# Shaping a minibinder against bacterial ribosomal protein uL18

A tyrosine lies on a β-strand at the heart of this site on uL18, a protein of the large bacterial ribosomal subunit. It offers a binder both a ring to pack against and a hydroxyl for hydrogen bonding.

Target sequence: MPNSIESRLRRARQTRAKIAELKVVRLAIHRSNSHIYAQLIDGSGSKVLASASTLEPELRKELPNGGTVTAAAVVGKRVAEKARGLGIETVAFDRSGFKYHGRVKALADAARENGLKF

Starting 80-residue minibinder: MEEFREFVRFLLLEIYQRYGLPKPSPEREERLYALADRMKDDESRERFKDAAARYVYSANPAEKEKYMERIEAGAERILQ

Co-folded model of the target and the binder:
Amino acid sequence: MPNSIESRLRRARQTRAKIAELKVVRLAIHRSNSHIYAQLIDGSGSKVLASASTLEPELRKELPNGGTVTAAAVVGKRVAEKARGLGIETVAFDRSGFKYHGRVKALADAARENGLKF
Amino acid sequence: MEEFREFVRFLLLEIYQRYGLPKPSPEREERLYALADRMKDDESRERFKDAAARYVYSANPAEKEKYMERIEAGAERILQ
């Protein structure tokens, strides 16, 4: 029966698709009720190239409420500035299952306004 | 649940790569995910997110070497 061979070939194709997908730098977003976080993750998925969040000491001083649309925009700008310093222009946007509105949208819009393409 | 598991993975990536600390063993990583999976309500998940992230983004270098210990203890405290 060729089923076990087909299963291995299917898994290999899935692995190759994952590798190709992961070769693109990702802008991954997460949030809690009080904070928002962004990471630039390399194509392998195992290395954080840069990150920004409302918990950074510099931002905590200026953004006492990290759960706002304004705070999300600041994080988006900051992560985009770090990406530019690394020579990164194009990313895949990974909203991690969050809906594309509110703080998530504000972060993304600010990142685009500051040079990221996605 | 998937969002919360992805947040735990996000934090582990931040610790490992940003601070250059040794990657936790696969068994230790899986224990942390199992603790996280036991947090079934939003209050527990939000408490964990805040506590773990605050540790990760602290400016205290002396605590970086015990990052997994601190995160695990925080998770167990929330579950008790």
């Amino acid at each position: 029966m060729p089923n076990s061979i087909e299963s291995r070939l299917r898994r290999a194709r899935q692995t190759r698709a994952k590798i190709a997908e992961l070769k693109v730098v990702r802008l991954a977003i997460h949030r809690s009720n009080s904070h928002i976080y962004a990471q630039l993750i390399d194509g392998s998925g195992s290395k954080v190239l840069a990150s920004a969040s409302t918990l950074e000491p510099e931002l905590r001083k200026e953004l006492p409420n990290g759960g706002t649309v304004t705070a999300a925009a600041v994080v988006g700008k900051r992560v985009a500035e770090k990406a530019r310093g690394l020579g990164i222009e194009t990313v895949a946007f990974d909203r991690s299952g969050f809906k594309y509105h509110g703080r998530v949208k504000a972060l993304a819009d600010a990142a685009r306004e500051n040079g990221l393409k996605f | 649940m998937e969002e919360f598991r992805e947040f735990v993975r996000f934090l582990l990536l931040e610790i490992y790569q940003r601070y250059g600390l040794p990657k936790p063993s696969p068994e230790r990583e899986e224990r942390l995910y199992a603790l996280a999976d036991r947090m079934k309500d939003d209050e527990s998940r939000e408490r964990f997110k805040d506590a773990a992230a605050r540790y990760v983004y602290s400016a205290n270098p002396a605590e970086k070497e015990k990052y997994m210990e601190r995160i695990e203890a925080g998770a167990e405290r929330i579950l008790q």

All structures and outcomes here are computed predictions, untested by experiment.

That tyrosine, target Tyr37, initially meets Phe7 from binder helix 1, Ala53 from helix 3 and Tyr57 from the following loop. Each candidate mutates the parent sequence, meaning the best design so far, and is compared with it. Mutations always refer to the binder.

## 1. D50H

D50H makes the design far less likely to bind, by the model. Asp50 in helix 3 hydrogen-bonds to target Ser32, and with histidine there the binder cannot be placed reliably. An imidazole may be a poor substitute for the compact carboxylate in that bond.

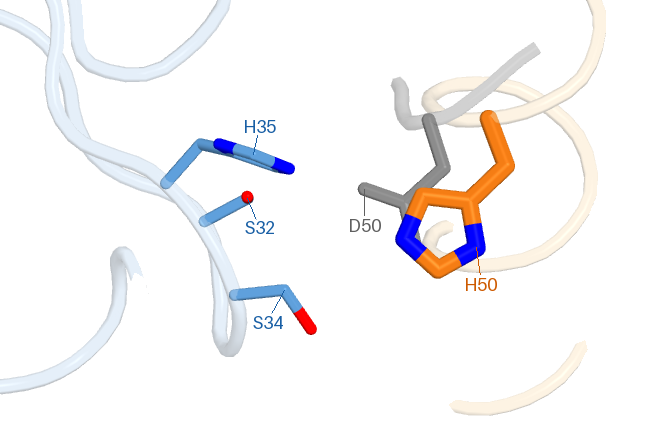
D50H near target Ser32 and His35, with the old side chain gray, the new one orange and target residues blue. The close-ups each come from a single predicted structure, whose polar contacts are dashed; some don't hold up in repeat predictions, and the text doesn't count them.

## 2. E3Y and F7L

With E3Y and F7L, predicted binding becomes much less likely. In the parent's helix 1, Glu3 rests against target Phe98, and Phe7 against target His30 and Tyr37. No dependable complex emerges. Leucine may cover those rings less well, but either mutation could be responsible.

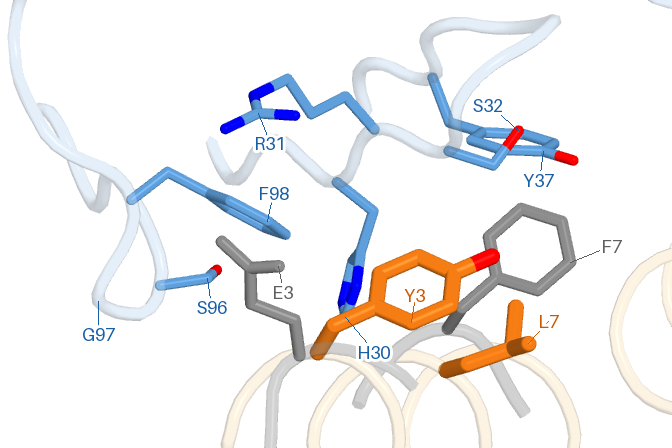
E3Y and F7L beside target His30, Tyr37 and Phe98.

## 3. R18E and R54G

The model rates R18E with R54G far less likely to bind. Arg18 in helix 1 hydrogen-bonds to target Ser51, while Arg54 only grazes target Leu55. The new binding mode is uncertain. Glutamate reverses a charge and removes a hydrogen-bond donor, and glycine may loosen helix 3.

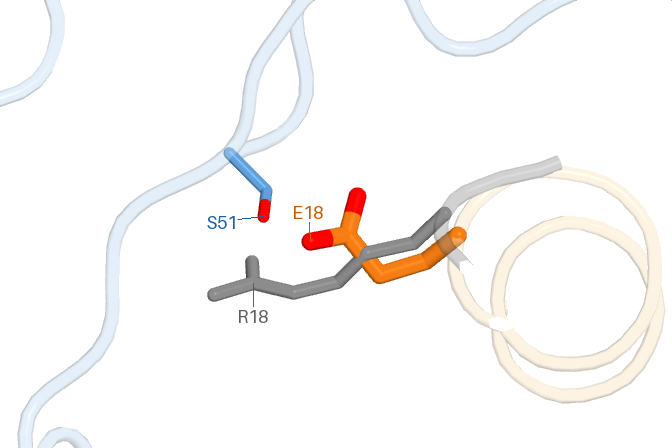
R18E next to target Ser51.

## 4. K49M

K49M is more likely to bind, according to the model. Lys49 in helix 3 hydrogen-bonds to the backbone of target Arg31, whereas methionine lies against target His30. An uncharged, flexible side chain plausibly suits that ring better.

Helix 1 adjusts too: Phe4, Phe10 and Leu11 gain contacts with target His30, Val48 and Tyr37, respectively, while Leu13 eases off target Ser46. This candidate becomes the parent sequence.

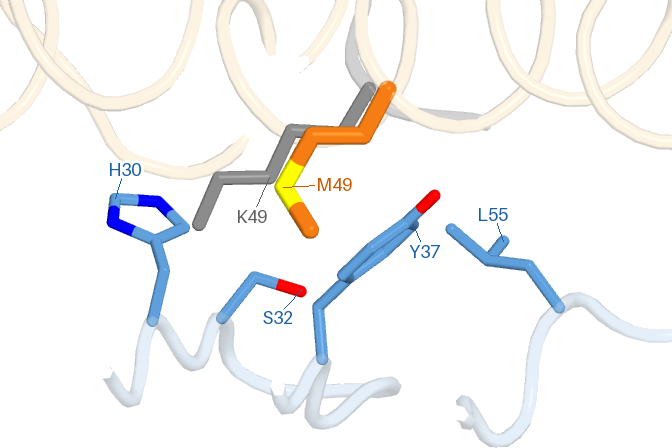
K49M near target His30 and Tyr37, with the old binder laid onto the new pose.

## 5. L13D and Y57N

Together, L13D and Y57N sharply lower the modelled likelihood of binding. Leu13 sits lightly against the target loop around Ser46. Tyr57 hydrogen-bonds to target Ser53 and covers target Leu55, Glu56 and Pro57. The candidate has no trustworthy placement, perhaps because asparagine cannot span that surface or because aspartate brings an unpaired charge to the loop.

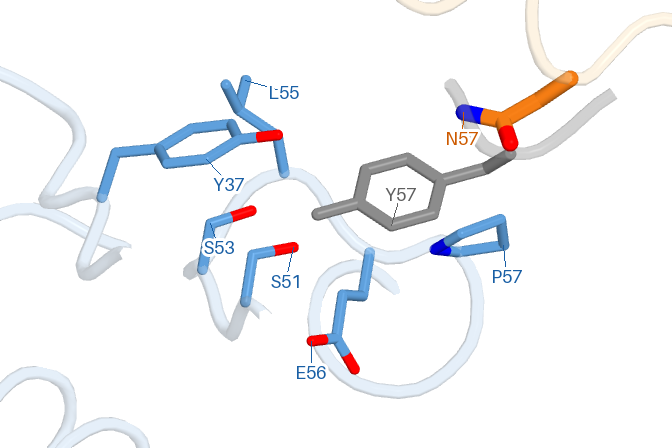
Y57N laid onto the parent's pose, near target Ser53, Leu55 and Pro57.

## 6. E14T and E46A

A candidate carrying E14T and E46A is far less likely to bind in the model. Glu14 in helix 1 hydrogen-bonds to target Tyr37 and Ser51, and Glu46 in helix 3 to the side chain and backbone of target Ser34. The shorter replacements probably cannot reach these partners, though the complex is too uncertain to confirm it.

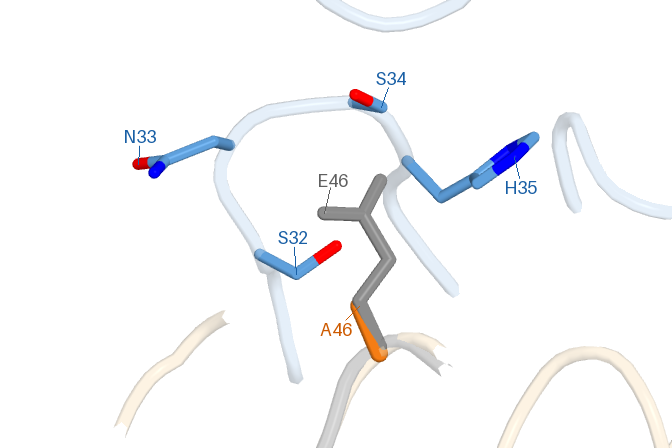
E46A laid onto the parent's pose, beside target Ser32 and Ser34.

## 7. L13Y and V56E

L13Y plus V56E leaves binding much less likely, by the model. Leu13 merely brushes target Gly45, Ser46 and Val48, as Val56 in helix 3 does target Tyr37. Such light contacts do not explain why the candidate fails to dock convincingly.

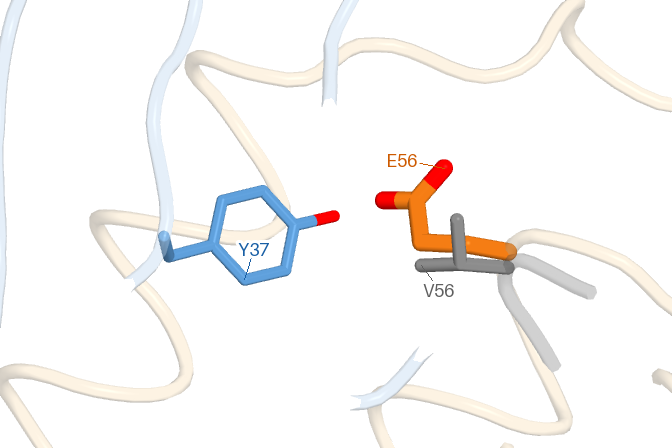
V56E laid onto the parent's pose, next to target Tyr37.

## 8. F4D and F7I

The predicted chance of binding falls steeply with F4D and F7I. Both parent phenylalanines touch target His30, and Phe7 also meets target Tyr37. The model settles on no clear arrangement. As with F7L, this suggests that position 7 needs a flat ring, although neither mutation is tested alone.

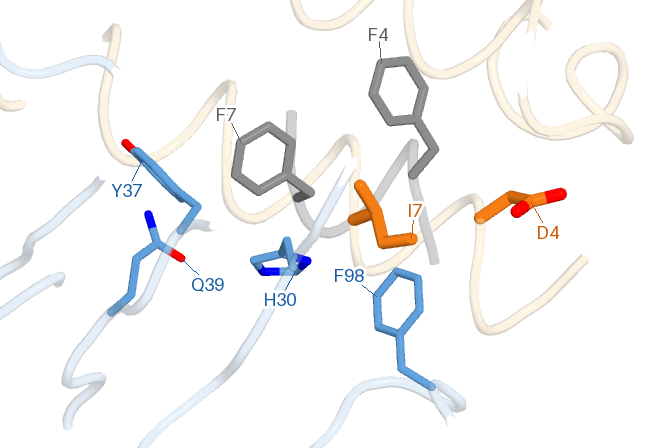
F4D and F7I around target His30 and Tyr37.

## 9. Q17V and E46I

Q17V and E46I give a candidate judged far less likely to bind. Gln17 in helix 1 hydrogen-bonds to the backbone of target Ser46 and Val48, while Glu46 bonds to target Ser34. The new contacts are unresolved, but neither hydrocarbon side chain can make such bonds, and β-branching may also weaken the helices.

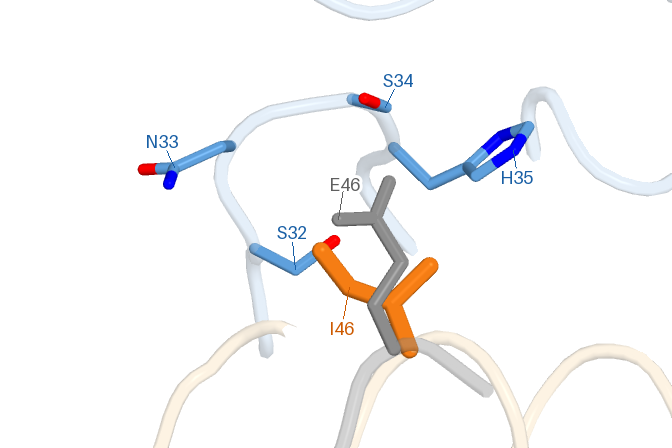
E46I laid onto the parent's pose, near target Ser32, Asn33 and Ser34.

## 10. L11I and Y57H

By the model, L11I with Y57H is less likely to bind. Ile11 keeps leucine's contact with target Tyr37. His57 retains the hydrogen bond to target Ser53 but no longer reaches target Pro57, so ring coverage may matter. Elsewhere, binder Arg54 gains target Leu55, while binder Phe4 loses target His30.

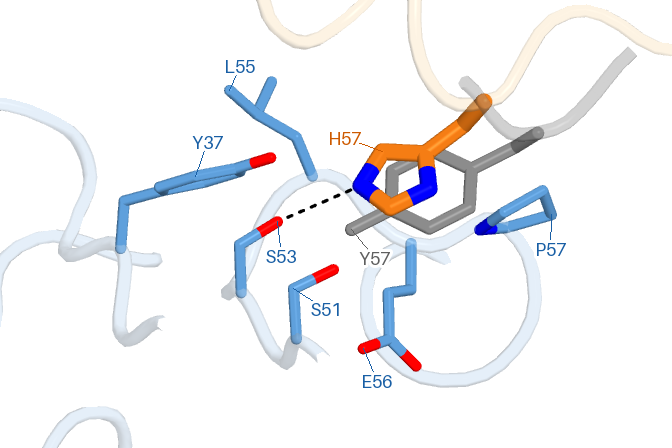
Y57H among target Ser53, Leu55, Glu56 and Pro57.

## 11. M49S and D50W

Combining M49S and D50W reduces the predicted likelihood of binding. Serine scarcely reaches target His30, where methionine had rested. Tryptophan trades Asp50's salt bridge with target Arg60 for packing against that arginine and target Leu55, which apparently does not repay the losses.

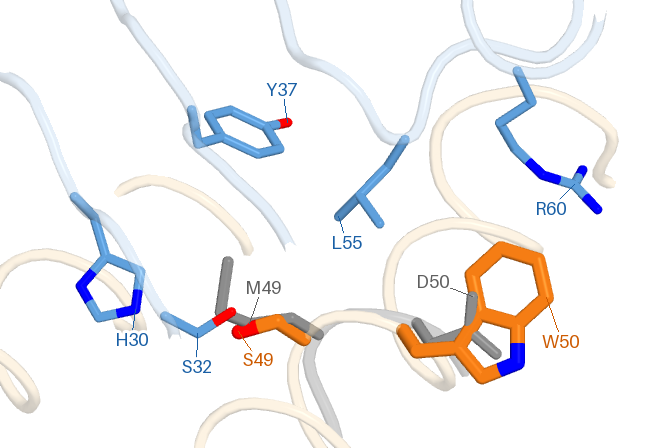
M49S and D50W with target His30, Leu55 and Arg60.

## 12. E46Q and V56I

E46Q with V56I comes out less likely to bind in the model. Gln46 hydrogen-bonds to target Asn33 in place of Ser34, and the larger Ile56 makes fuller contact with target Tyr37. Losing the carboxylate may be the cost, but the two effects cannot be separated.

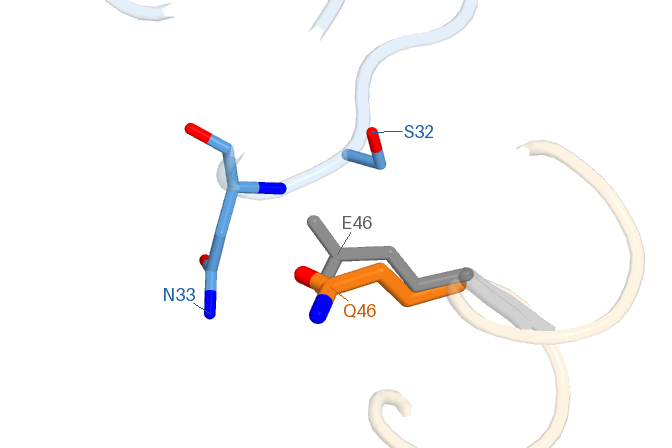
E46Q beside target Ser32 and Asn33, with the old binder laid onto the new pose.

## 13. Y57A

On its own, Y57A makes predicted binding far less likely. Alanine still touches target Pro57 but gives up target Leu55, Glu56 and the hydrogen bond to Ser53. This isolates the large side chain at binder position 57 as an important part of the modelled interface.

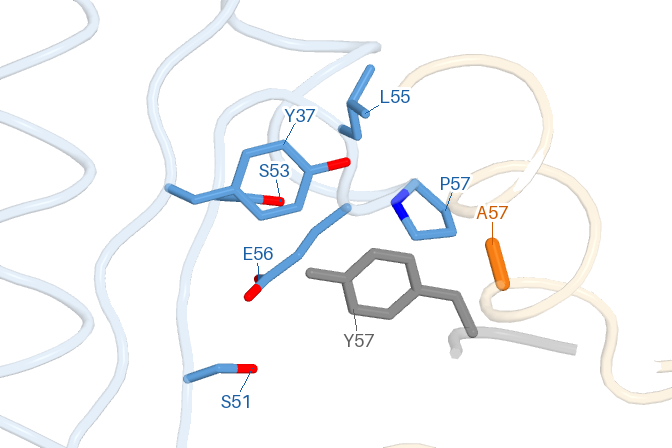
Y57A facing target Ser53, Leu55, Glu56 and Pro57.

## 14. E2D and M49K

The model finds E2D with M49K less likely to bind. Position 2 has no stable target contact with either side chain. Lys49 leaves target His30 and returns to the Arg31 backbone, while binder Leu11 and Glu14 lose their hold on target Tyr37. The reversal agrees with the earlier gain from methionine.

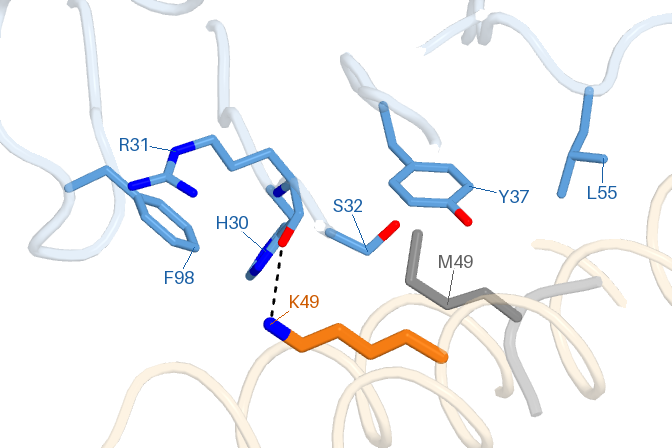
M49K near target His30, Arg31 and Tyr37.

## 15. M49F and Y57H

Binding is predicted to be less likely after M49F and Y57H. Phe49 extends beyond target His30 to Ser32, His35 and Tyr37, while His57 lacks tyrosine's contacts with target Ser53 and Pro57. Both candidates containing Y57H fall behind, so phenylalanine at 49 is not necessarily at fault.

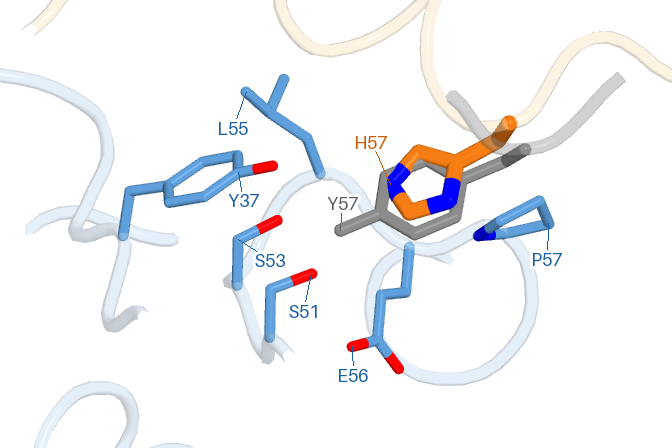
Y57H alongside target Tyr37, Ser53 and Leu55.

## 16. E46H and A53Y

E46H paired with A53Y is much less likely to bind, by the model. His46 leans on target His35 and drops the hydrogen bonds to target Ser34. Tyr53 adds target Tyr37 to alanine's contact with Leu55, but binder Leu11, Met49 and Tyr57 each lose an interaction. The bulky ring may be crowding its neighbours.

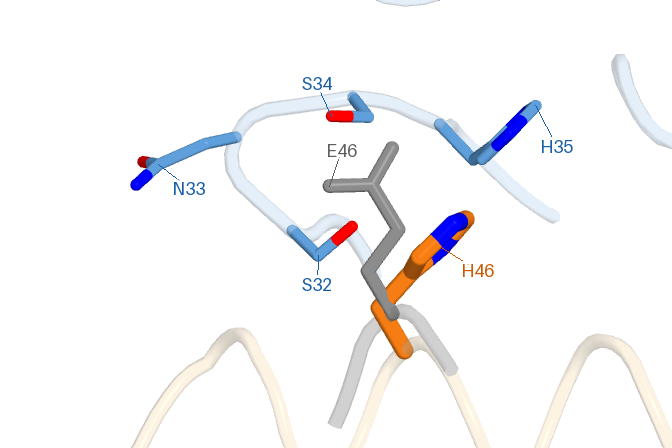
E46H next to target Ser34 and His35.

## 17. E3L and E14Y

E3L and E14Y lower the modelled chance of binding. Leu3 keeps the contact with target Ser96. Tyr14 lies against target Val48 and Ser51 without glutamate's hydrogen bonds to target Tyr37 and Ser51, suggesting that these hydroxyls prefer a carboxylate partner.

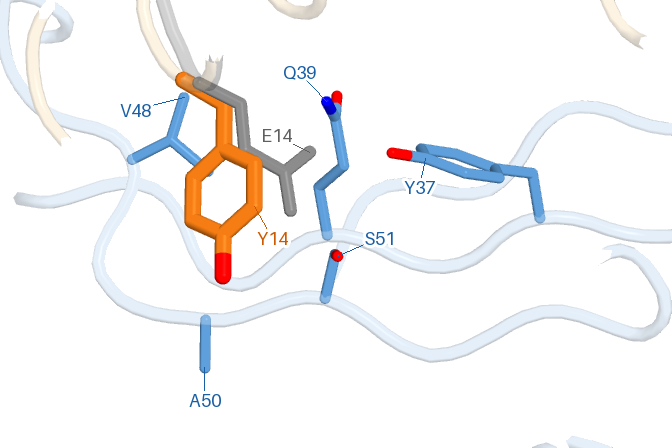
E14Y among target Tyr37, Val48 and Ser51.

## 18. A53I and Y57F

With A53I and Y57F, the design is more likely to bind, by the model. Ile53 keeps alanine's contact with target Leu55 and also reaches target Tyr37. Phe57 gives up the hydrogen bond to target Ser53 and the Pro57 contact, settling against target Tyr37, Ala52, Ser53, Leu55 and Glu56.

The pair probably forms a snugger nonpolar patch in which the hydroxyl is dispensable. Neither mutation can be credited alone, and both enter the parent sequence.

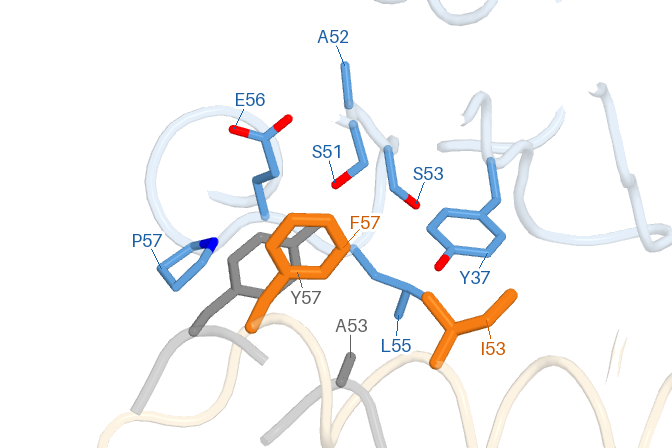
A53I and Y57F around target Tyr37, Ala52 and Leu55.

## 19. E3H and F10T

E3H together with F10T raises the predicted likelihood of binding. His3 touches target Gly97 as well as Ser96. Thr10 loses phenylalanine's contacts with target Arg26 and Gly45, but keeps target Ile41 and the bond from its own backbone to target Gln39. It also adds a side-chain hydrogen bond to that glutamine. A small hydroxyl-bearing residue may suit this partly polar spot, although His3 could also account for the gain. Both mutations are kept.

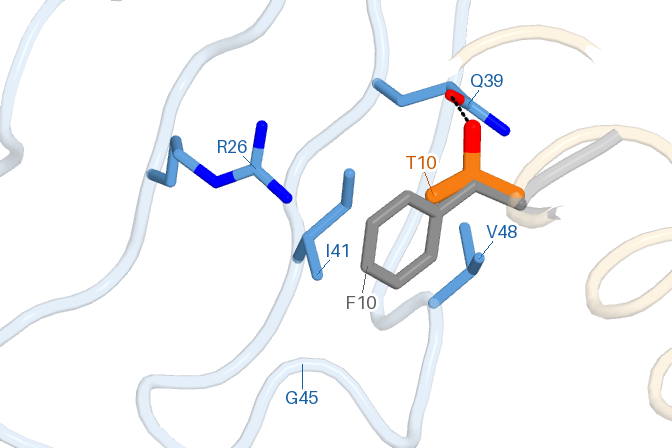
F10T near target Arg26, Gln39 and Ile41.

## The resulting design and the target's preferences

Candidate 19 is the best overall. It carries E3H, F10T, K49M, A53I and Y57F, and the model rates it far more likely to bind than the start.

Final sequence: MEHFREFVRTLLLEIYQRYGLPKPSPEREERLYALADRMKDDESRERFMDAAIRYVFSANPAEKEKYMERIEAGAERILQ

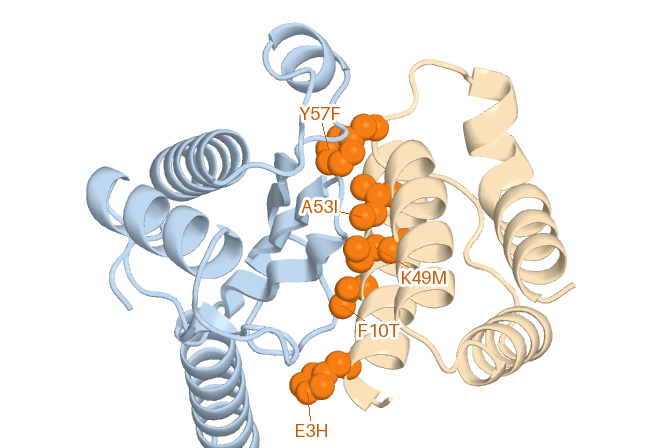
The final complex, with the target pale blue, the binder pale orange and side chains that differ from the start as orange spheres.

The predictions favor nonpolar cover over target His30, Tyr37 and Leu55, supplied by aromatic rings at binder positions 7 and 57, methionine at 49 and isoleucine at 53. The evidence is firmest at 49 and 57, where single mutations isolate an effect.

Around that patch, they favor hydrogen-bonding side chains: Thr10 for target Gln39, Glu14 for target Tyr37 and Ser51, Gln17 for the target backbone at Val48, and Arg18 for target Ser51. Binder Glu46 and Asp50 serve the same role around target Ser32 and Asn33.

They argue against histidine at 50, lysine at 49 and a small residue at 57. Paired mutations also caution against removing the carboxylates at 14 and 46, or adding bulk that displaces neighbouring contacts.